Client: The target is a lysozyme from Burkholderiales, with this sequence: MGGGTLAHTGPCTPEELRTPVTTTQVNAQLATRVRRAEVAVRRHVSGRQLTQLQFDELVSYAYNTGNTGALAVFRSANQSDDAGVVSHMNQRVWIHPRDDNGRRLAPVRSNGLVNRRRLESAPFQPQQRAQ

The starting minibinder is: DDFFFFFNLDFDNFDGFPRNMTFEEFIKVIFPNFSDDELERLMKGLSKEDIIQLMADVAFFLYLRRRRQ

Here is the predicted structure of the unmutated complex.
């Protein structure tokens, strides 16, 4: 079986799993995903001016949560409700582990996500705006 | 406008990111404690596009760490 034909939407073949992923493939996917997040931020946060740092962190958040998952943050940002941006970002710190049968377990607070949201929300905090 | 400066990223300058490796090799670098059985179960359900996407996610994370000063 040629390894590239069916793997576009299905599980990797054994041959595909043994084939190294190239830097070019990774960079192309990265550029595609970042561009998609950038377009979403510009589309949904057109009602106010963002600093470069604010824009970058909205892109980071949307990349991580998905554009649909970022809609509440986008709405707050678009209304210049920076406190709402911080609040909504810092609520998205939970992971949903699954048992061996795929059933969702109780959500767990991820310290990694807490730290990421703190970094992503920092440009919207009052002390960052004052400076 | 100024928001397009992401397209000027030099992805080849991400030091420490493994390149030209299989997903199995990459995951062992990131999670050295995964057993071969755990890796096989994880990879059994992933498409090649999923694997490339996961590598891209790590690359973006490392890039953002460098930008945040």
């Amino acid at each position: 079986m040629g390894g590239g034909t069916l793997a576009h939407t299905g599980p990797c073949t054994p041959e595909e799993l043994r084939t190294p992923v190239t830097t070019t493939q990774v960079n192309a996917q990265l550029a595609t995903r970042v561009r998609r997040a950038e377009v979403a931020v510009r589309r949904h946060v057109s009602g106010r001016q963002l600093t470069q740092l604010q824009f970058d962190e909205l892109v980071s958040y949307a990349y991580n949560t998905g554009n649909t998952g970022a809609l509440a943050v986008f709405r707050s940002a678009n209304q210049s409700d920076d406190a709402g941006v911080v609040s909504h970002m810092n609520q998205r710190v939970w992971i949903h582990p699954r048992d061996d049968n795929g059933r969702r377990l109780a959500p767990v607070r991820s310290n990694g996500l807490v730290n990421r949201r703190r970094l992503e929300s920092a440009p919207f905090q009052p002390q960052q705006r004052a400076q | 406008d100024d928001f397009f400066f992401f397209f000027n990223l030099d992805f080849d300058n991400f030091d420490g990111f493994p390149r030209n490796m299989t997903f199995e090799e990459f995951i062992k670098v990131i999670f050295p404690n995964f057993s071969d059985d755990e890796l096989e179960r994880l990879m059994k359900g992933l498409s090649k596009e999923d694997i490339i996407q996961l590598m891209a996610d790590v690359a973006f994370f490392l890039y953002l760490r460098r930008r945040r000063q």

Consultant: All the structures and binding changes here are computed predictions, not laboratory measurements.

Client: If the binder carries R19E, does its predicted binding get stronger?

Consultant: No, predicted binding stays about the same. Arg19, in a binder loop, rests against the target's Thr23, which glutamate only grazes. Reversing the charge has little effect, suggesting that charge matters little here. The parent sequence, meaning the best design so far, is unchanged.

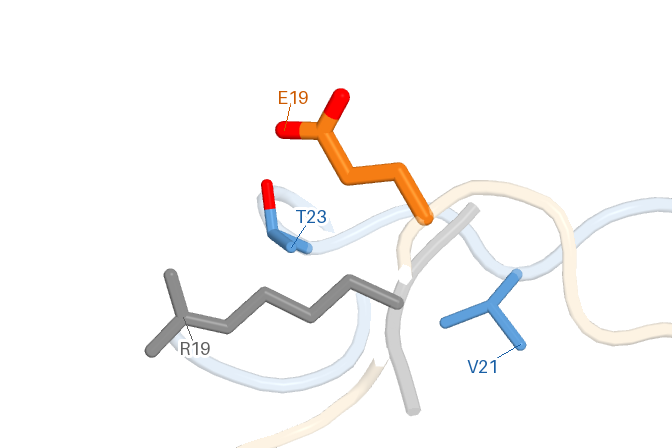
R19E near target Val21 and Thr23, with the old side chain gray, the new one orange and target residues blue. Throughout, dashed lines are the polar contacts of just the one model drawn; only those that persist from model to model count as bonds in the text.

Client: Can you tell me whether N8D improves the predicted affinity?

Consultant: Yes, predicted affinity improves. The binder's loop residue Asn8 has no stable partner, whereas aspartate hydrogen-bonds to target Ser110 and the backbone of Asn111 and Gly112, and lies against Asn111. A carboxylate is a good hydrogen-bond acceptor, which probably suits this site. Binder Phe17 also gains contact with target Thr23. N8D enters the parent sequence.

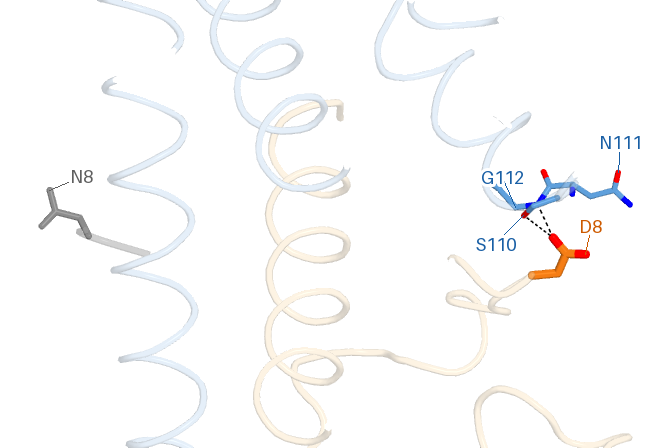
N8D beside target Ser110, Asn111 and Gly112, with the old binder laid onto the new pose.

Client: How's binding affected by F23P?

Consultant: Positively, in the prediction. Phe23, in the binder's first helix, touches target Leu17; proline fits against Glu16 and Val21 as well. Binder Thr22 and Lys48 pick up target Thr19 and Glu16 respectively, although binder Phe17 loses Thr23 and Val26. The compact, rigid ring may help this helix settle against the target. F23P is kept.

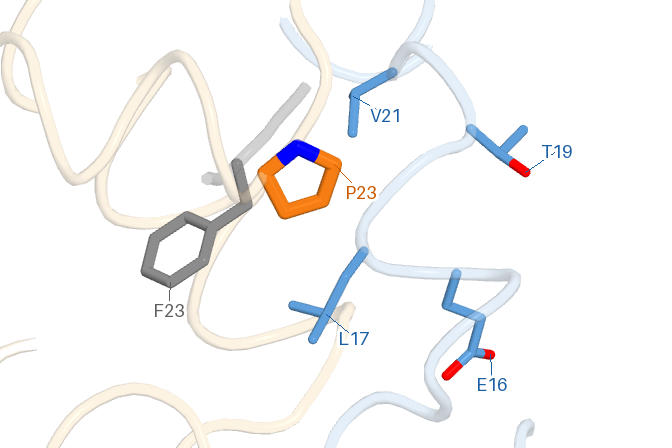
F23P with target Glu16, Leu17, Thr19 and Val21.

Client: Good or bad for binding: D57E?

Consultant: Bad, as modelled. Asp57, in the binder's third helix, hydrogen-bonds to target Tyr63. The longer glutamate still touches that ring but trades the bonding for a hydrogen bond to Asn64 and a salt bridge with Arg116. Binder Arg65 gains a salt bridge too, but binder Gln53 loses its hydrogen bonds to target Gln29 and Tyr63. In this parent sequence the losses apparently outweigh the gains, and the mutation is dropped.

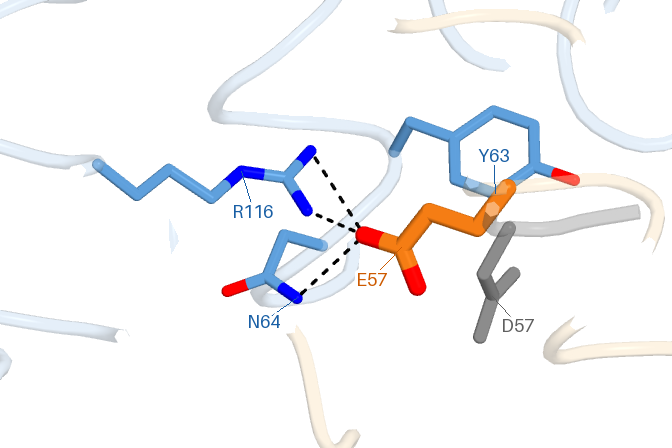
D57E with target Tyr63, Asn64 and Arg116.

Client: True or false: compared with the parent sequence, D2R+M43F+F60Y changes predicted binding very little.

Consultant: True. Binder position 2, previously without a steady contact, now puts a positive charge near the target's positive Arg33. In the second helix, Phe43 meets target Leu17 as methionine does, and in the third, Tyr60 keeps phenylalanine's contacts with target Leu30, Val34, Ser60 and Tyr63. Largely preserved packing may explain the even result. The parent sequence stays.

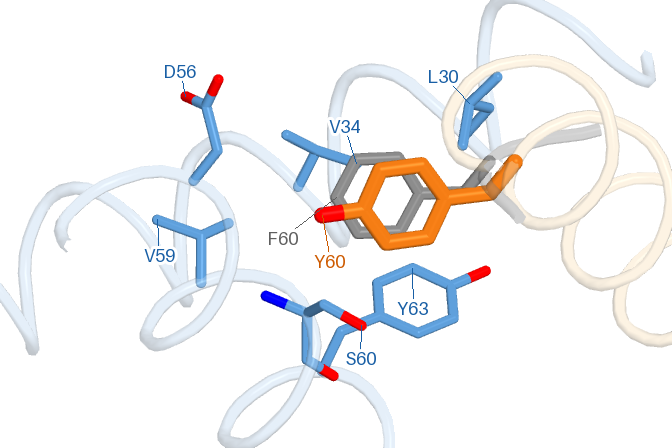
F60Y among target Leu30, Val34, Ser60 and Tyr63.

Client: How would F6D+L46M+R67Y change the interaction with the target?

Consultant: It is predicted to weaken it. Binder loop position 6 loses contact with target Pro97, and position 67, in the third helix, gives up its salt bridge with target Asp56. Binder Met46 retains the backbone hydrogen bond to target Cys12. The binder also shifts, and its Arg68 separates from target Glu57. Any of these losses could contribute, and none of the mutations is kept.

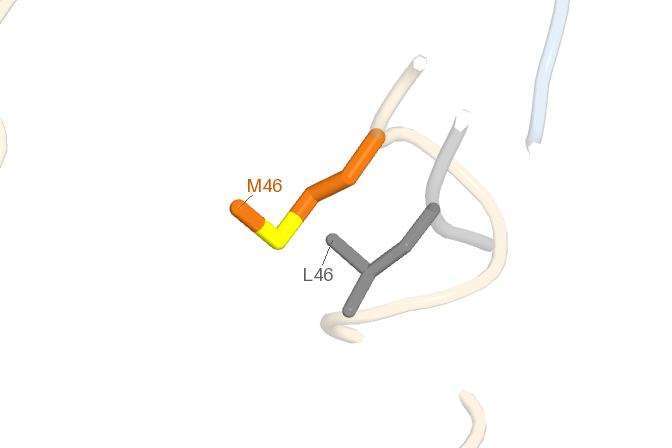
L46M, with no target residue close enough to be drawn.

Client: If the binder carries R19L+K44R, is it expected to bind more strongly?

Consultant: No, binding is expected to weaken instead. Binder Leu19 sits against target Thr23, which arginine only brushes in this parent sequence, and position 44 hardly reaches target Pro11 with either side chain. The binder moves, its Gln53 losing hydrogen bonds to target Gln29, Arg33 and Tyr63 while its Asp57 gains Asn64 and Arg116. The small local changes don't explain that movement. Both mutations are dropped.

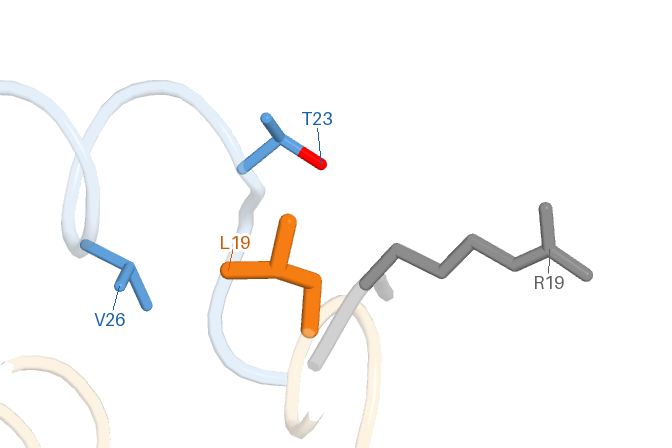
R19L near target Thr23 and Val26.

Client: Does D2N+E24R+D57E improve the computed affinity?

Consultant: No, computed affinity drops. Binder Asn2 only skims target Asn64. Glu24, in the first helix, has a backbone hydrogen bond to target Leu17 that disappears with arginine. Binder Glu57 again reaches target Asn64 and Arg116, and binder Gln53 again loses its bonds to Gln29 and Tyr63. This resembles D57E alone, though the loss at position 24 may also count. The parent sequence stands.

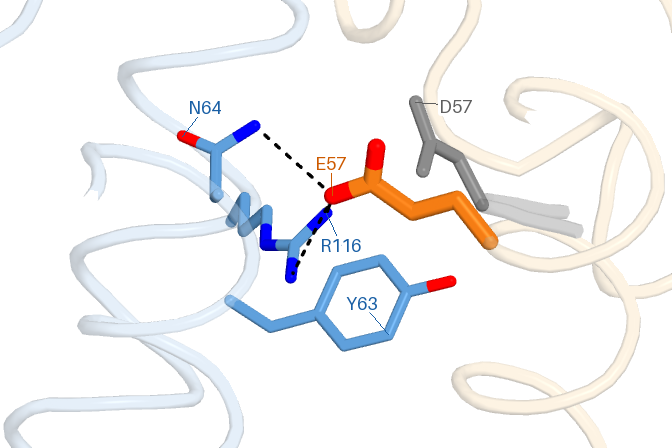
D57E beside target Tyr63, Asn64 and Arg116.

Client: How's binding affected by K48M+A56L+D57N?

Consultant: Very negatively, by prediction, and the design is discarded. In the parent sequence's third helix, Lys48 touches target Glu16, Ala56 nestles against Gln29 and Leu30, and Asp57 bonds to Tyr63. The mutant cannot be placed reliably on the target, so its contacts are unknown. Leucine may be too bulky for alanine's space, but the other mutations could equally be responsible.

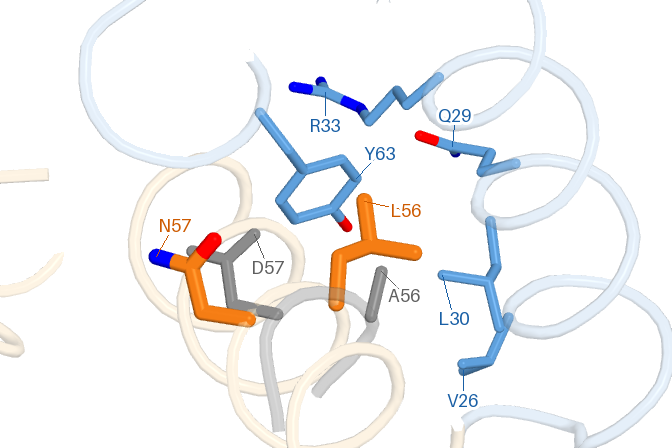
A56L+D57N with target Val26, Gln29, Leu30, Arg33 and Tyr63.

Client: Good or bad for binding: K44R+S47Y+I52Q?

Consultant: Bad, with a large predicted loss, so this is discarded too. Binder Lys44 and Ser47 only graze the target loop around Pro11, while Ile52, in the third helix, presses against target Val21, Gln25 and Gln29. No trustworthy arrangement emerges for the mutant. A polar glutamine might spoil the hydrophobic packing, or tyrosine might crowd the loop; these possibilities can't be separated.

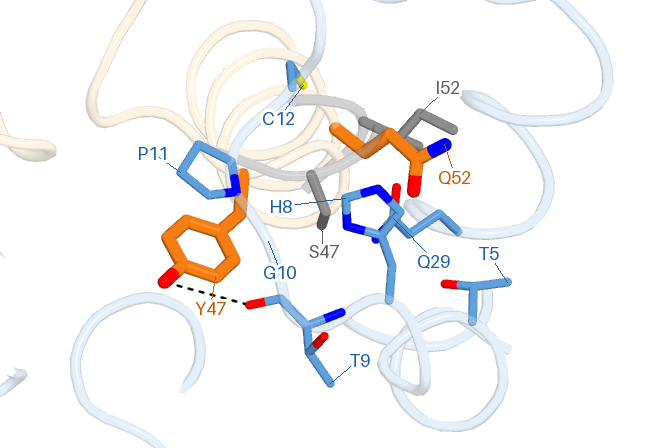
S47Y+I52Q with target Thr9, Gly10, Pro11, Cys12 and Gln29.

Client: True or false: F60L leaves predicted binding close to that of the parent sequence.

Consultant: False; predicted binding deteriorates. Leucine keeps contact with target Leu30, Val34 and Tyr63 but loses Ser60. Binder Gln53 also loses its hydrogen bonds, although binder Asp57 gains target Asn64 and Arg116. Since a design containing Tyr60 holds level, this largely hydrophobic patch seems to prefer a broad aromatic ring. Phe60 stays.

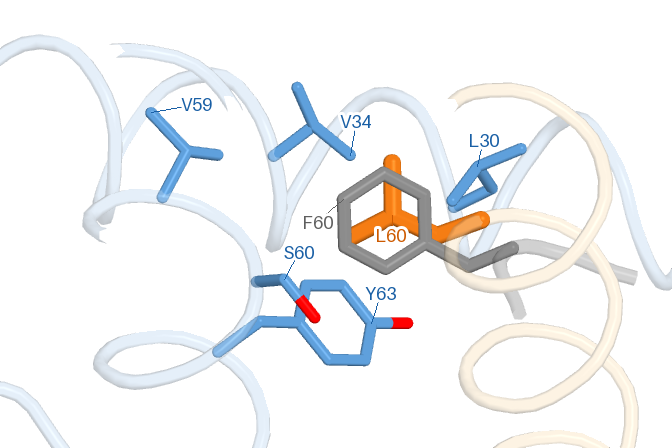
F60L among target Leu30, Val34, Val59, Ser60 and Tyr63.

Client: How would L9I+F11Y+R68Y change the interaction?

Consultant: It is predicted to strengthen it. Binder loop residues Leu9 and Phe11 have no lasting contacts. Ile9 merely brushes target Gly112, but Tyr11, with its added hydroxyl, hydrogen-bonds to target Asn64 and Arg116 and lies against Gly112 and Arg116. In the third helix, Tyr68 exchanges arginine's salt bridge with target Glu57 and contact with Leu119 for packing against Leu53 and Asp56, plus a hydrogen bond to Asp56.

Binder Phe4 and Phe5 also gain contacts, while binder Gln53 loses its bonds to target Gln29 and Arg33. The tyrosines are plausible contributors, but neither is tested alone. All three mutations carry forward.

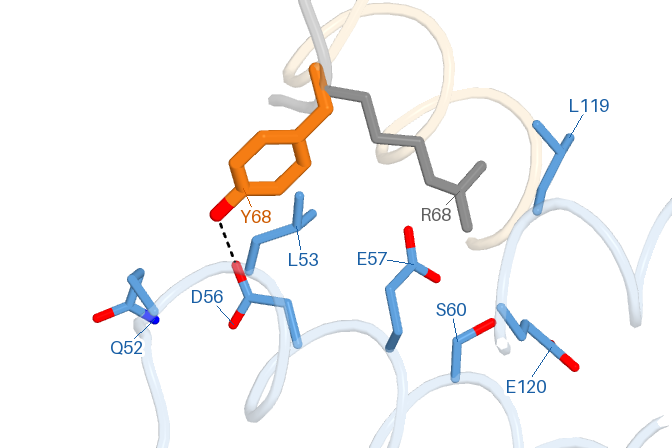
R68Y with target Leu53, Asp56, Glu57 and Leu119.

Client: If the binder carries D8S, does modelled binding get stronger?

Consultant: No, modelled binding weakens instead. Binder Asp8 now hydrogen-bonds to target Ser110 and touches Ile95, whereas serine scarcely reaches Asn111 and Gly112. Nearby, binder Phe4 loses target Tyr63 and Asn64, and binder Phe5 loses a backbone hydrogen bond to His96. Aspartate outperforms both serine and asparagine, suggesting that its carboxylate helps anchor the loop. Asp8 remains.

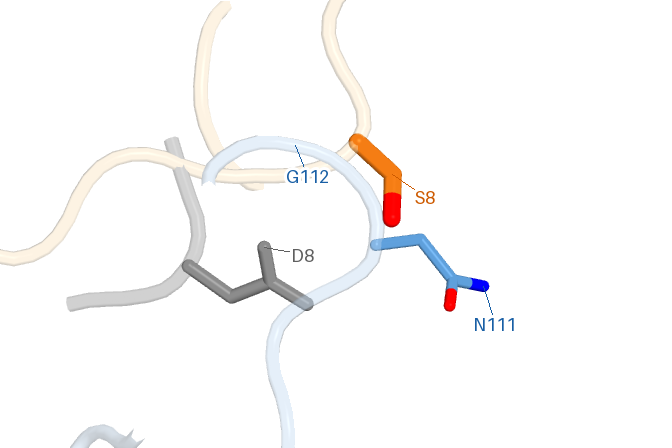
D8S near target Asn111 and Gly112, with the old binder laid onto the new pose.

Client: Can you tell me whether Y11F+K48N improves predicted affinity?

Consultant: No, predicted affinity drops sharply. The binder repositions, and its residue 11, lacking the hydroxyl, leaves target Asn64 and Arg116 for Asn27 and Leu30. Binder Phe4 and Phe5 lose contacts too. Binder Asn48 still touches target Glu16, though without lysine's charge. Losing the tyrosine's hydrogen bonds is a likely cause, but K48N may share the blame. Neither is kept.

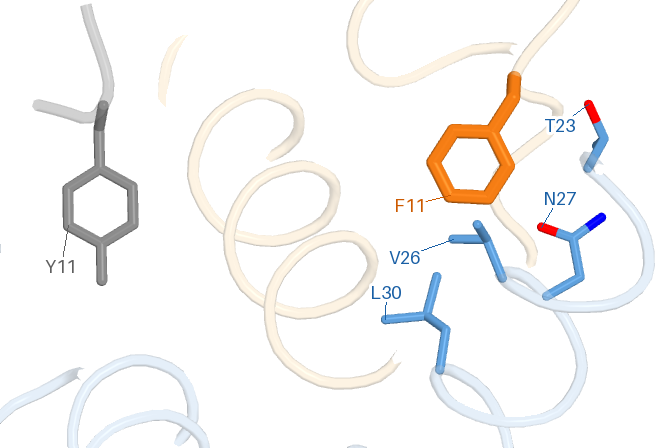
Y11F near target Thr23, Val26, Asn27 and Leu30, with the old binder laid onto the new pose.

Client: How's binding affected by Q53E+D57E?

Consultant: Positively, as computed. Binder Gln53 by now only rests against target Gln29; glutamate adds a hydrogen bond to it and a salt bridge with target Arg33. Binder Asp57 already touches target Tyr63 and bonds to Asn64 and Arg116, and Glu57 preserves all that.

D57E may be acceptable here because the Gln53 bonds lost in its earlier designs are already absent. The new charge pair could explain the gain, though Q53E isn't tested alone. Both mutations join the parent sequence.

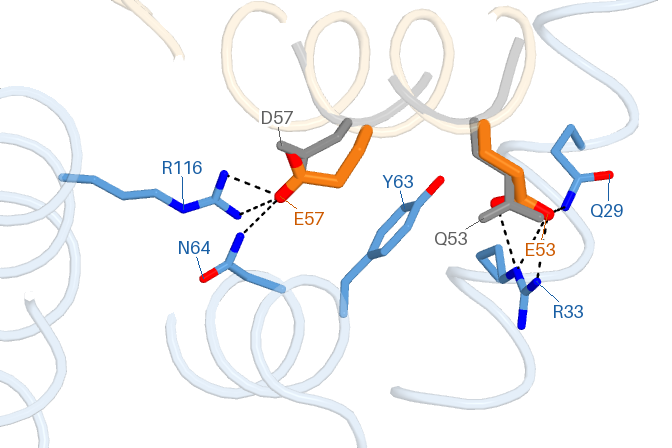
Q53E+D57E with target Gln29, Arg33, Tyr63, Asn64 and Arg116.

Client: Good or bad for binding: L46M+Y68V?

Consultant: Bad, according to the prediction. Binder loop position 46 keeps its hydrogen bond to target Cys12, which uses only backbone atoms. Val68, short and without a hydroxyl, loses tyrosine's hold on target Asp56 and hardly reaches Leu53. That seems the likelier cause, although L46M appears only in losing designs and can't be cleared. The parent sequence is unchanged.

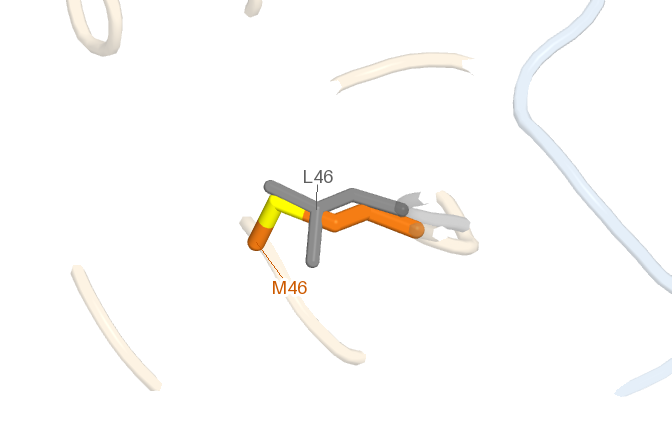
L46M, with no target residue near enough to appear.

Client: True or false: F6D on its own changes predicted binding very little.

Consultant: False; predicted binding deteriorates. Binder Phe6 lies against target Arg98, while aspartate instead touches His96 and hydrogen-bonds to its backbone. Binder Phe4 then loses target Tyr63, and Phe5 loses Asn64 and Thr65. The ring probably helps seat the neighbouring phenylalanines, which the new bond doesn't make up for. Phe6 stays.

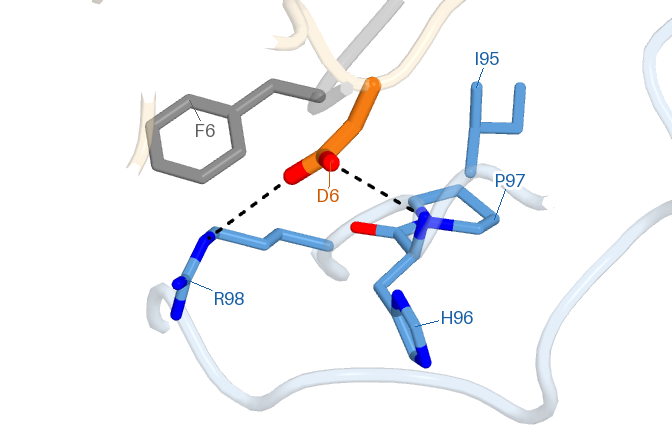
F6D with target Ile95, His96, Pro97 and Arg98.

Client: How would S47T change the interaction with the target?

Consultant: It likely wouldn't change it, going by the prediction. Binder Ser47 skirts the target loop from Thr9 to Cys12. Threonine, with an extra methyl group, settles against Gly10, apparently too small a gain to matter. It is not adopted.

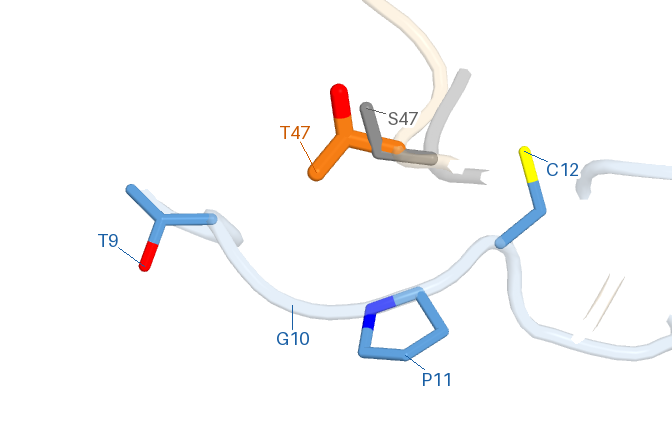
S47T beside target Thr9, Gly10, Pro11 and Cys12.

Client: Which design is best overall?

Consultant: The one carrying N8D+L9I+F11Y+F23P+Q53E+D57E+R68Y. Its predicted binding is far better than the starting design's, and its interface is modelled with confidence. Its sequence is: DDFFFFFDIDYDNFDGFPRNMTPEEFIKVIFPNFSDDELERLMKGLSKEDIIELMAEVAFFLYLRRRYQ

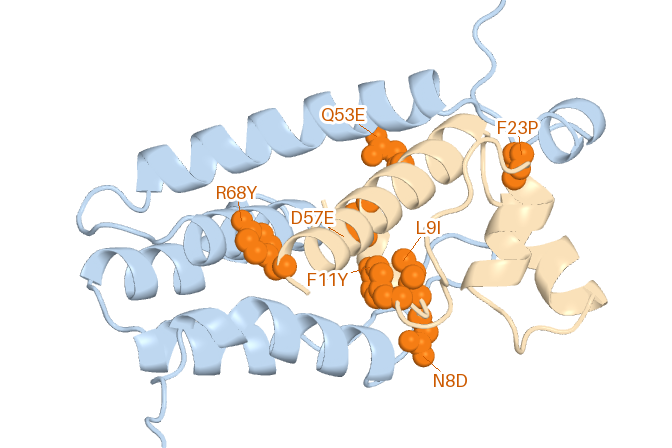
The whole final complex, with the target pale blue, the binder pale orange and side chains that differ from the start as orange spheres.

Client: What does this target want from a binder?

Consultant: The predictions favor a third helix with a hydrophobic face: Ile52, Met55 and a small Ala56 against target Val21, Val26, Gln29 and Leu30, and an aromatic ring at 60 against Leu30, Val34 and Tyr63. Alongside, they favor glutamates together at 53 and 57, facing target Arg33 and Arg116, and tyrosine at 68 reaching target Asp56.

In the binder's opening loop, they favor phenylalanines at 4 to 6, aspartate at 8 for target Ser110, and tyrosine at 11 for target Arg116. Proline at 23 suits the surface around target Leu17, and the backbones of binder residues 21, 24 and 46 bond to target Val21, Leu17 and Cys12.

They disfavor aspartate at binder position 6, serine at 8, leucine at 60, and D57E while Gln53 still has hydrogen bonds to lose. Removing the tyrosine at 11 or 68, enlarging Ala56 or making Ile52 polar also looks risky, though that evidence comes only from combined mutations.